# Substitutions in a nanobody against an archaeal cupin

The target was a cupin type-2 domain-containing protein from a Thermoprotei archaeon.

Target sequence: MCRGCLDLVVIIEPGDAEWVVVNEKVRRKVFSSGNLMFVIYDLDPGAEVPLHQHPEEQAGFIVKGEVEIYTDTTRRVLKEGSWYHFEPNEPHGGRVVGSQKALVVDVFTPPKKEFLEPSRK

Starting nanobody, numbered sequentially along the chain: QVQLVESGGGLVQAGGSLRLACIASGRTSSLFLMAWFRQAPGKEREFVAAILWRGDGEYYGESVKGRFTISRDNAKNTVYLQMNRLKPEDTAVYFCAAVRPLINGKLRASSFEFWGQGTQVTVSS

Computed backbone of the complex, before any changes:
């Protein structure tokens, strides 16, 4: 919030943006600032992000629920409070396990081009 | 609280080059991106290129990839657009734009908060 241009802080309140619907089980909010992009995912039971890759470095944190994270060589269920990291172009995916929703925060650097570019369709 | 002033527009032959500059003043420390957009007569404002105000990251519209380069000189609070291999279809008013941190934003005109007045680029056959 820049009141009288004395503060440099930027504050986004929960009501300042709507969830963007990705599909029936996946919603997200995308915050981009500096060289960082934060994505918060609201995930229903059974939600899945299939194996994929991208040039941006990514880390993440499980805020609520349980998520199975997988790479070409690893498959592991992570619980609330767990962290993960993917190198640039490391193939990865994940799915919500169990009957509870999951809430996940991902961080990308630099900001992920895919999430900034307009849809072409 | 951020002012943007473009310069460097003009008339150029097809195949030629031109370099635009955009000088930012005011509270520039809060910016996330600076960008160039363009608007040809009767058309919507089109995203051309953007650069992170801090860090390393550049974004290009499909129609200019490989021909245009965006760059930044933080000592001068200036962003440049180097335009090479210009075509008549690049003829447009070019606008400098800037935005503070975004929520759910995209690289399109509606996401940007601060705008310059524009500079005309005309590419003749």

All structures and binding changes here were computed predictions, not laboratory measurements.

## Phe32 to Leu, Pro101 to Tyr, Ile103 to Val, Lys106 to Thr

Let's begin with the nanobody's CDR1, where Phe32 lay against the target's Ser32, Ser33, Gly34 and Pro111. In CDR3, Pro101 met target Val10, Phe31 and Ser33, Ile103 met target Ile12 and Ala17, and Lys106 hydrogen-bonded to the target backbone at Phe115 and Glu117.

This mutant was predicted to boost binding and became the parent sequence. Leu32 and Val103 kept most of the old contacts, while Thr106 let go. Tyr101 covered target Val10 and Phe31, plausibly a good nonpolar seat for a ring, though no substitution could be credited alone.

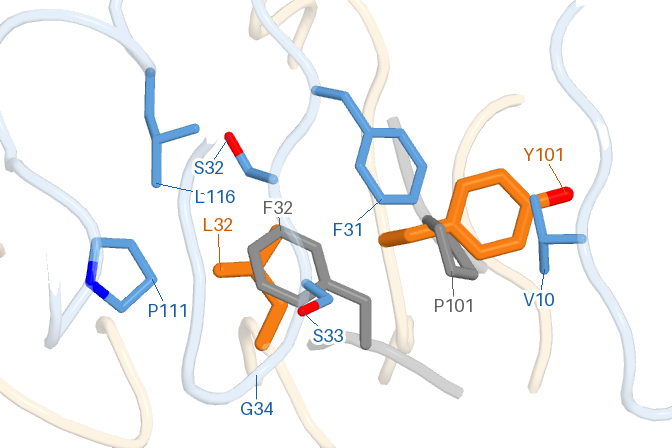
Pro101 to Tyr and Phe32 to Leu near target Val10, Phe31, Ser32 and Pro111, with old side chains gray, new ones orange and target residues blue. Only one of the repeated predictions is pictured each time, with dashes for its possible hydrogen bonds; the discussion ignores those that don't recur across predictions.

## Tyr59 to Trp, Gly105 to Met

Tyr59, in CDR2, hydrogen-bonded to the backbone of target Lys113 and leaned on Leu116. Gly105, in CDR3, grazed target residues 115 to 117.

Predicted affinity decreased sharply. Trp59 bonded to the target's Leu116 backbone instead, and Met105 reached target Val30, Ser32, Phe115 and Leu116. The added bulk may have fitted poorly despite the new contacts.

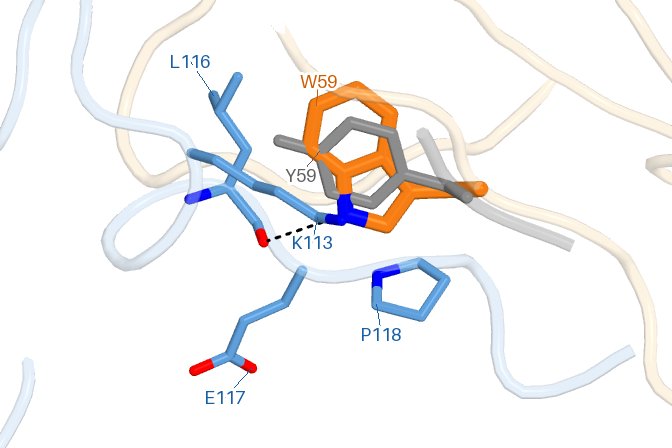
Tyr59 to Trp beside target Lys113, Leu116 and Pro118.

## Leu31 to Pro, Leu52 to Gly, Tyr59 to Asp

Leu31, in CDR1, only brushed target Gly34, whereas Leu52 and Tyr59 of CDR2 both rested on target Lys113 and Leu116.

The mutant ranked far lower. Pro31 gained a backbone bond to target Gly34, but Gly52 and Asp59 scarcely reached the target. Stripping the nonpolar cover from its Leu116 was a likely cost.

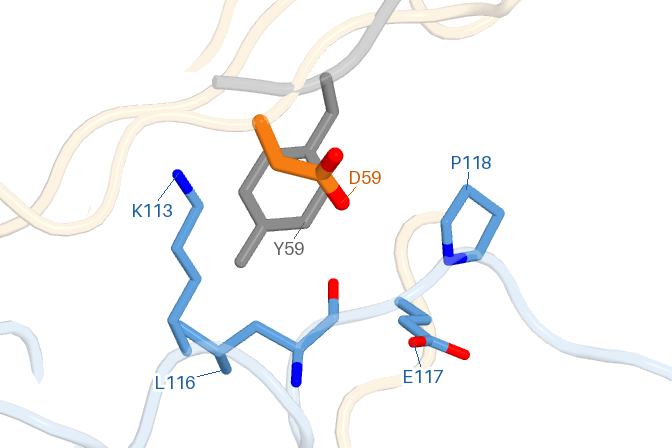
Tyr59 to Asp beside target Lys113, Leu116 and Pro118.

## Asn104 to Lys, Gly105 to Glu

Now consider Asn104 in CDR3, which hydrogen-bonded to the backbone of target Glu18 and Val30 and touched Val20. Its neighbor Gly105 made only glancing contact.

The pair was predicted to diminish binding. Glu105 formed a salt bridge with target Arg28, but Lys104 lost the hydrogen bonds. Asparagine's short amide can both donate and accept such bonds, which lysine probably could not imitate.

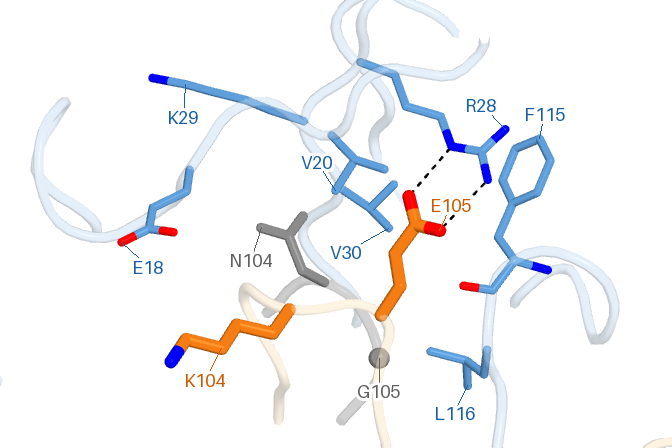
Gly105 to Glu and Asn104 to Lys near target Glu18, Val20, Arg28 and Val30.

## Leu32 to Tyr, Gly57 to Glu, Asn104 to Trp

Leu32 sat against target Ser32, Ser33 and Pro111, and Gly57 of CDR2 skimmed target Lys113. Asn104 held its backbone partners.

This combination ranked far below the parent sequence. The prediction gave no reliable arrangement of the complex, so crowding by the rings and loss of the Asn104 bonds remained guesses.

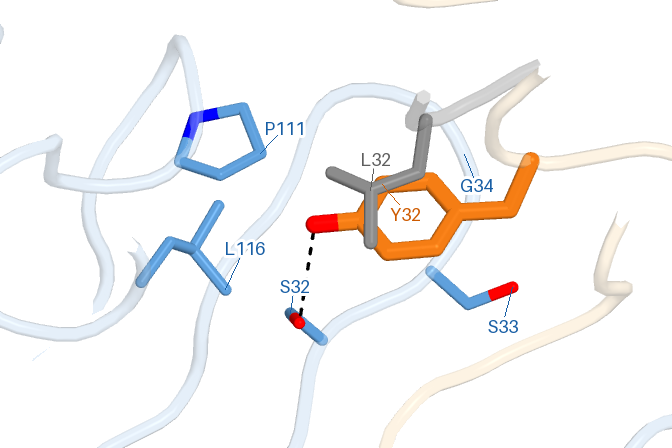
Leu32 to Tyr near target Ser32, Ser33 and Pro111.

## Leu31 to Ile, Leu102 to Ser

Leu31 was marginal to the interface, and Leu102, in CDR3, made a backbone-to-backbone hydrogen bond with target Ser32.

Predicted affinity increased, and this mutant became the parent sequence. Both positions kept their contacts, while binder Leu32 gained target Leu116 and binder Ala50 gained target Pro118. With the backbone doing the bonding at 102, a smaller side chain perhaps let the surfaces settle closer.

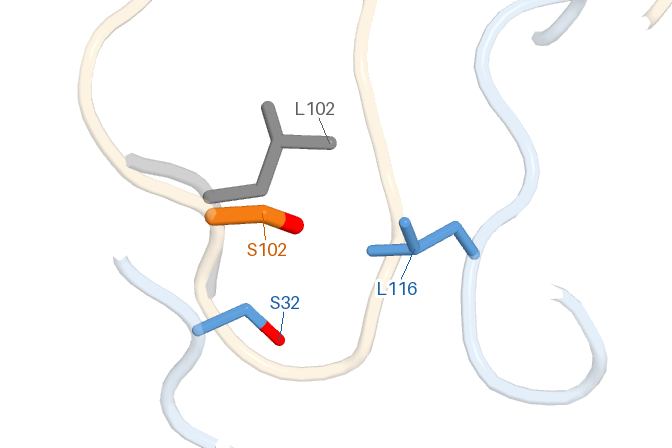
Leu102 to Ser near target Ser32 and Leu116.

## Arg27 to Leu, Ser29 to Phe, Arg54 to Gly

In CDR1, Arg27 touched target Leu8 and Ser29 grazed target Asn35. Arg54, in CDR2, hydrogen-bonded to that same asparagine.

The mutant ranked higher and took over as the parent sequence. None of the new residues made much contact, but binder Leu33 reached target Pro118 and binder Glu58 gained a backbone bond to target Lys113. Any benefit was probably indirect.

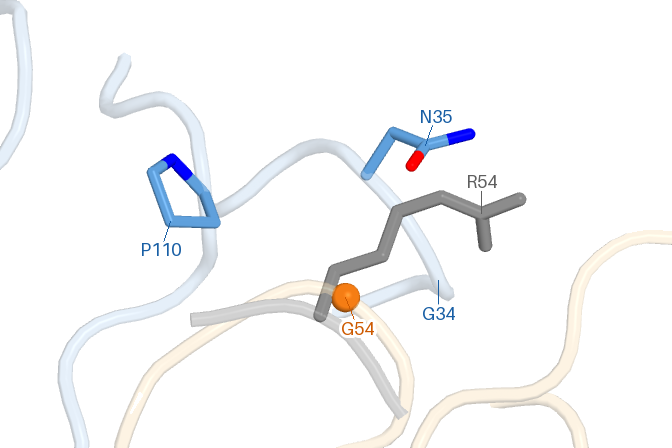
Arg54 to Gly near target Gly34, Asn35 and Pro110.

## Leu52 to Ile, Tyr101 to Gln

Leu52 lay on target Lys113 and Leu116, and Tyr101 on target Val10 and Phe31.

Together these substitutions were predicted to diminish binding. Ile52 kept its partners and added target Pro111. Gln101 traded target Phe31 for Ser33, suggesting that the lost ring contact mattered.

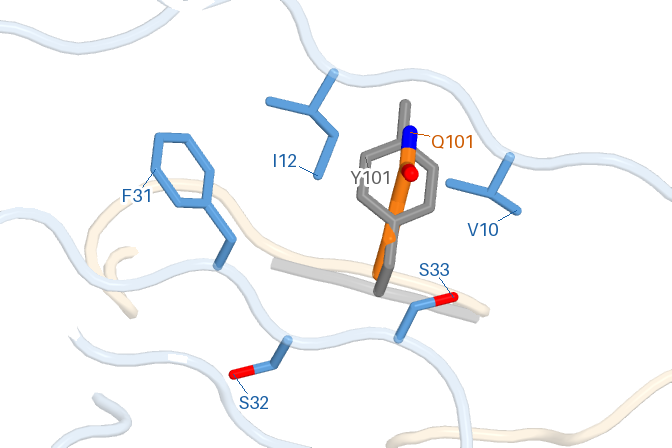
Tyr101 to Gln near target Val10, Phe31 and Ser33.

## Ser102 to Ile, Gly105 to Glu

Both old residues bonded backbone to backbone, Ser102 with target Ser32 and Gly105, by now, with target Glu117.

Predicted affinity went down. Ile102 kept its bond, Glu105 did not, and binder Leu33 and Ala50 left target Pro118. Glycine may have allowed a loop shape that other residues adopt less easily.

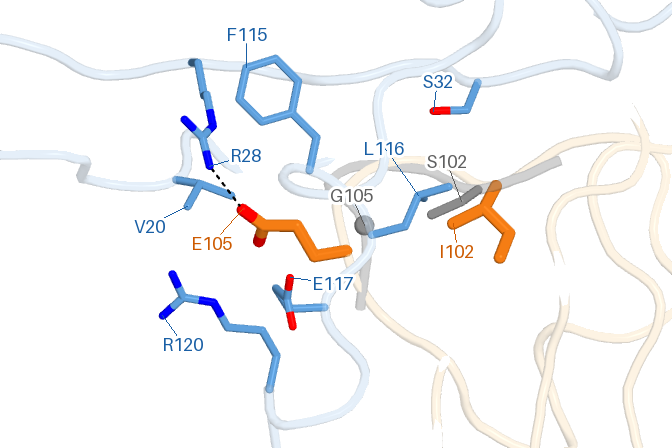
Ser102 to Ile and Gly105 to Glu near target Ser32, Leu116 and Glu117.

## Tyr59 to Val, Tyr101 to Met, Ser102 to Ile, Leu107 to Phe

Tyr59 spanned target Lys113, Leu116 and Pro118, Tyr101 covered target Val10 and Phe31, and Ser102 paired with target Ser32. Leu107, in CDR3, made backbone bonds to target Glu117 and Arg120.

The mutant ranked much lower. Ile102 kept its pairing, but Val59 and Phe107 lost their hydrogen bonds, and Met101 lost target Phe31. Several anchors probably loosened at once.

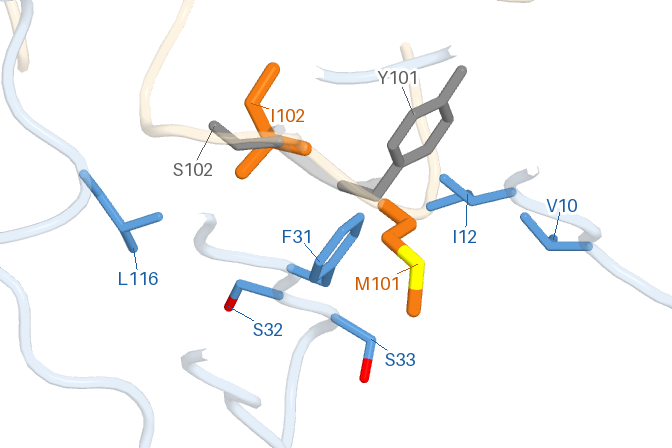
Tyr101 to Met and Ser102 to Ile near target Val10, Phe31 and Ser32.

## Ile31 to Leu, Leu107 to Pro

Ile31 just reached target Gly34. Leu107 rested on target Pro118 between its backbone partners.

A large decrease in affinity was predicted. Leu31 remained peripheral, while Pro107 had no lasting contact. Proline lacks a backbone NH and restricts the chain, which likely disrupted pairing with the target's C-terminal tail.

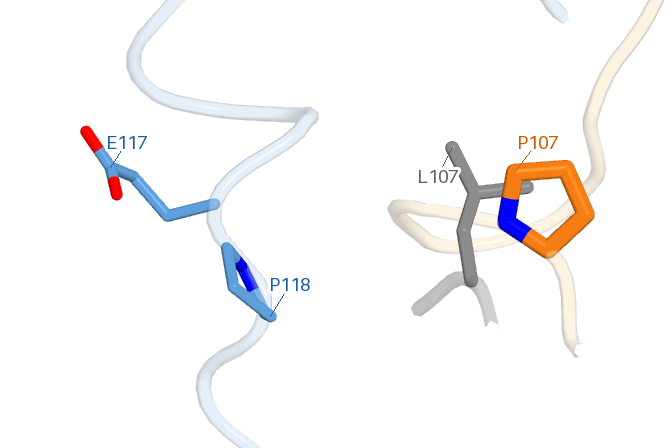
Leu107 to Pro beside target Glu117 and Pro118.

## Tyr101 to Leu, Val103 to Ser, Gly105 to Asn

Along CDR3, Tyr101 met target Val10 and Phe31, Val103 met target Ile12 and Ala17, and Gly105 bonded to target Glu117.

These substitutions were predicted to diminish binding greatly. Leu101 lost target Phe31, Ser103 lost target Ile12, and Asn105 disengaged. A small polar serine was probably a poor match for that nonpolar patch.

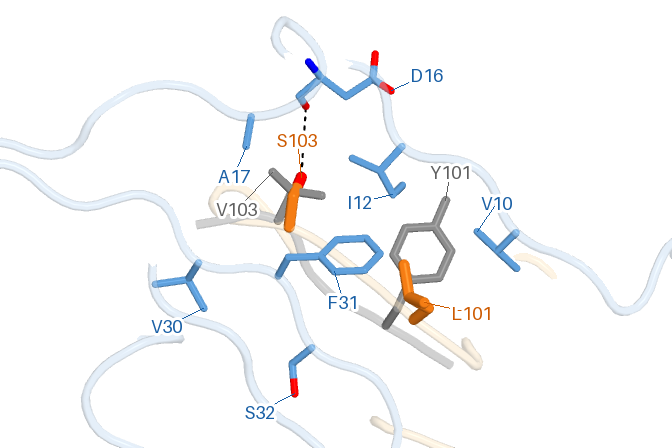
Val103 to Ser and Tyr101 to Leu near target Val10, Ile12, Ala17 and Phe31.

## Ile31 to Leu, Ser102 to Leu

Here both positions returned to their starting residues. Ile31 had been skimming target Gly34, and Ser102 pairing with target Ser32.

The mutant fell far down the ranking. Leu102 kept the backbone bond, but the nanobody shifted, and its Leu32 lost target Ser32, Ser33 and Pro111. Bulk at 102 was a plausible cause, although position 31 could not be excluded.

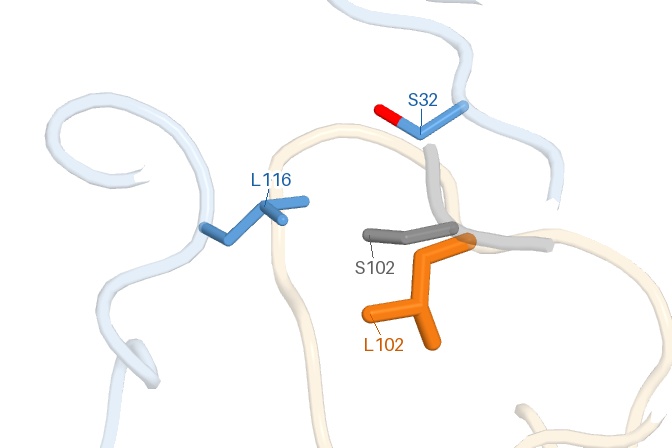
Ser102 to Leu near target Ser32 and Leu116.

## Ser30 to Leu, Leu32 to Met, Gly57 to His, Gly105 to Asn

Ser30, in CDR1, and Gly57 hardly touched the target. Leu32 bridged target Ser32, Ser33, Pro111 and Leu116, and Gly105 bonded to target Glu117.

Predicted affinity decreased steeply. Leu30 made no stable contact, and His57 and Asn105 found hydrogen bonds to target Glu56 and Phe115, respectively. However, Met32 lost target Pro111 and the bond from 105 to Glu117 disappeared, losses that may have outweighed the gains.

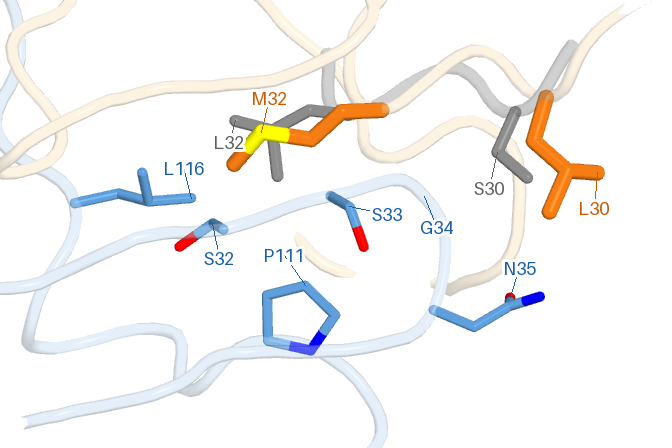
Leu32 to Met and Ser30 to Leu near target Ser32, Gly34, Pro111 and Leu116.

## Leu32 to His, Tyr101 to Ser, Ala109 to Trp

Leu32 and Tyr101 held the same partners as before, while Ala109, in CDR3, stood clear of the target.

This mutant was predicted to diminish binding substantially. His32 and Trp109 bonded to the target backbone at Gly34 and Lys121, respectively. But His32 lost target Leu116 and Ser101 lost target Val10 and Phe31, so the new bonds apparently could not replace nonpolar packing.

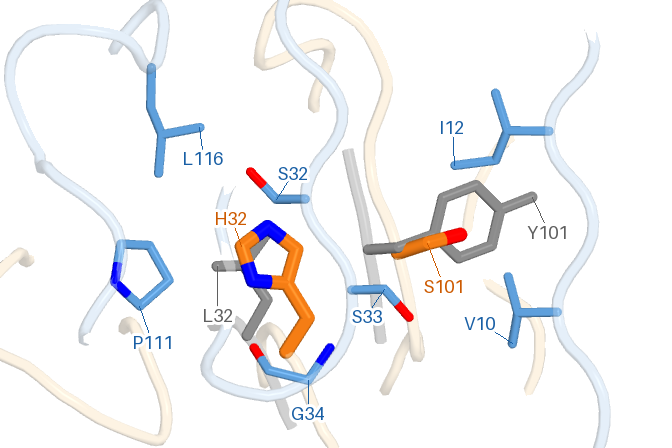
Leu32 to His and Tyr101 to Ser near target Val10, Ser33, Gly34 and Leu116.

## Asp56 to Glu, Val103 to Leu

Asp56, in CDR2, brushed target Lys113, and Val103 sat on target Ile12 and Ala17.

Predicted affinity was essentially unchanged, and the parent sequence stayed. Glu56 remained marginal. Leu103 added target Asp16 and Phe31, while binder Arg108 lost target Arg120 and Lys121. Position 103 seemed to tolerate a larger aliphatic residue.

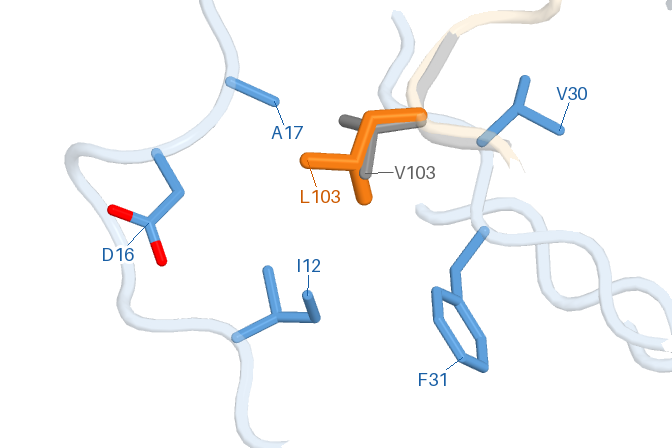
Val103 to Leu near target Ile12, Asp16, Ala17 and Phe31.

## Ile31 to Glu, Val103 to Ala, Arg108 to Gly

Ile31 lay near target Gly34, Val103 on target Ile12 and Ala17, and Arg108, in CDR3, along target Arg120 and Lys121.

The mutant ranked far lower, and the complex could not be modelled with confidence. Shortening side chains at 103 and 108 may have removed support, but there were no contacts to confirm it.

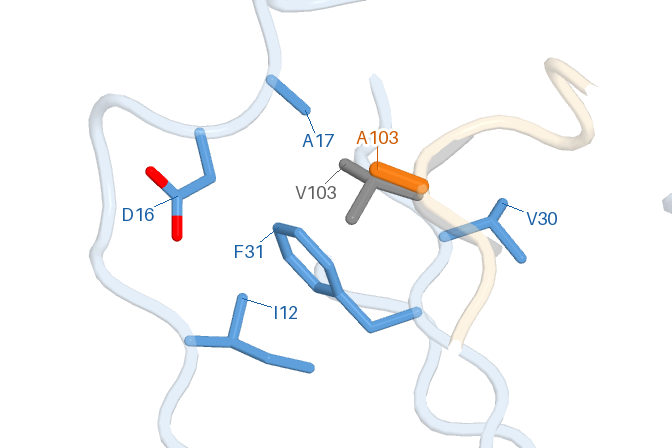
Val103 to Ala near target Ile12 and Ala17.

## Leu32 to Thr, Tyr101 to Ser, Asn104 to Leu

Leu32 touched target Ser32, Ser33, Pro111 and Leu116, Tyr101 covered target Val10 and Phe31, and Asn104 bonded to target Glu18 and Val30.

Predicted affinity dropped heavily, with no dependable binding geometry. Leucine resembles asparagine in size but has no side-chain hydrogen bonding, and the other substitutions removed nonpolar surface, so any of them could have contributed.

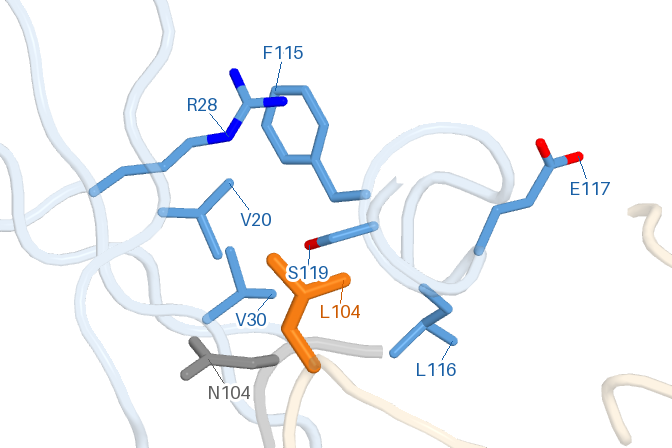
Asn104 to Leu near target Val20 and Val30.

## What the predictions favored

The best design came from the mutant that added Arg27 to Leu, Ser29 to Phe and Arg54 to Gly. It also carried Ile31, Leu32, Tyr101, Ser102, Val103 and Thr106, and ranked far above the start, with a moderately confident predicted interface.

Final sequence: QVQLVESGGGLVQAGGSLRLACIASGLTFSILLMAWFRQAPGKEREFVAAILWGGDGEYYGESVKGRFTISRDNAKNTVYLQMNRLKPEDTAVYFCAAVRYSVNGTLRASSFEFWGQGTQVTVSS

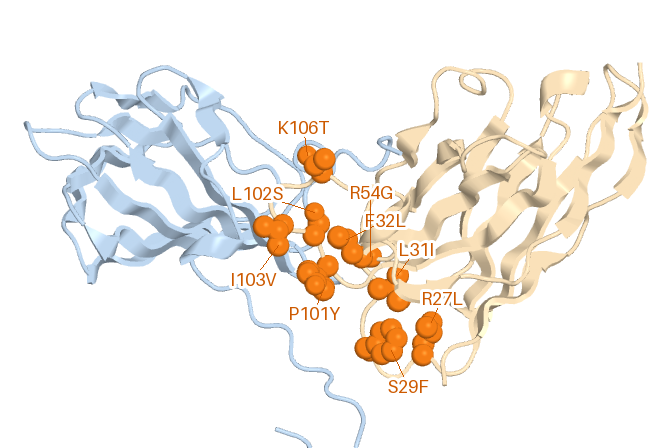
The final complex, with the target pale blue, the binder pale orange and side chains that differ from the start as orange spheres.

So what did this target want? Substitutions always came in groups, which left each preference an inference. The predictions favored a CDR3 that paired with the target's backbone: a small serine at 102 against target Ser32, asparagine at 104 for target Glu18 and Val30, and glycine at 105 and leucine at 107 along the target's tail.

Around those bonds they favored nonpolar cover. That meant tyrosine at 101 over target Val10 and Phe31, and valine or leucine at 103 over target Ile12 and Ala17. It also meant the binder's Leu32, Leu52 and Tyr59 around target Leu116, and its Leu33, framework Phe47 and Ala50 against target Pro118.

The predictions argued against bulk at 102 or 105, proline at 107, small or polar replacements at the nonpolar positions, and giving up Asn104 or Tyr59, even when new contacts appeared in exchange.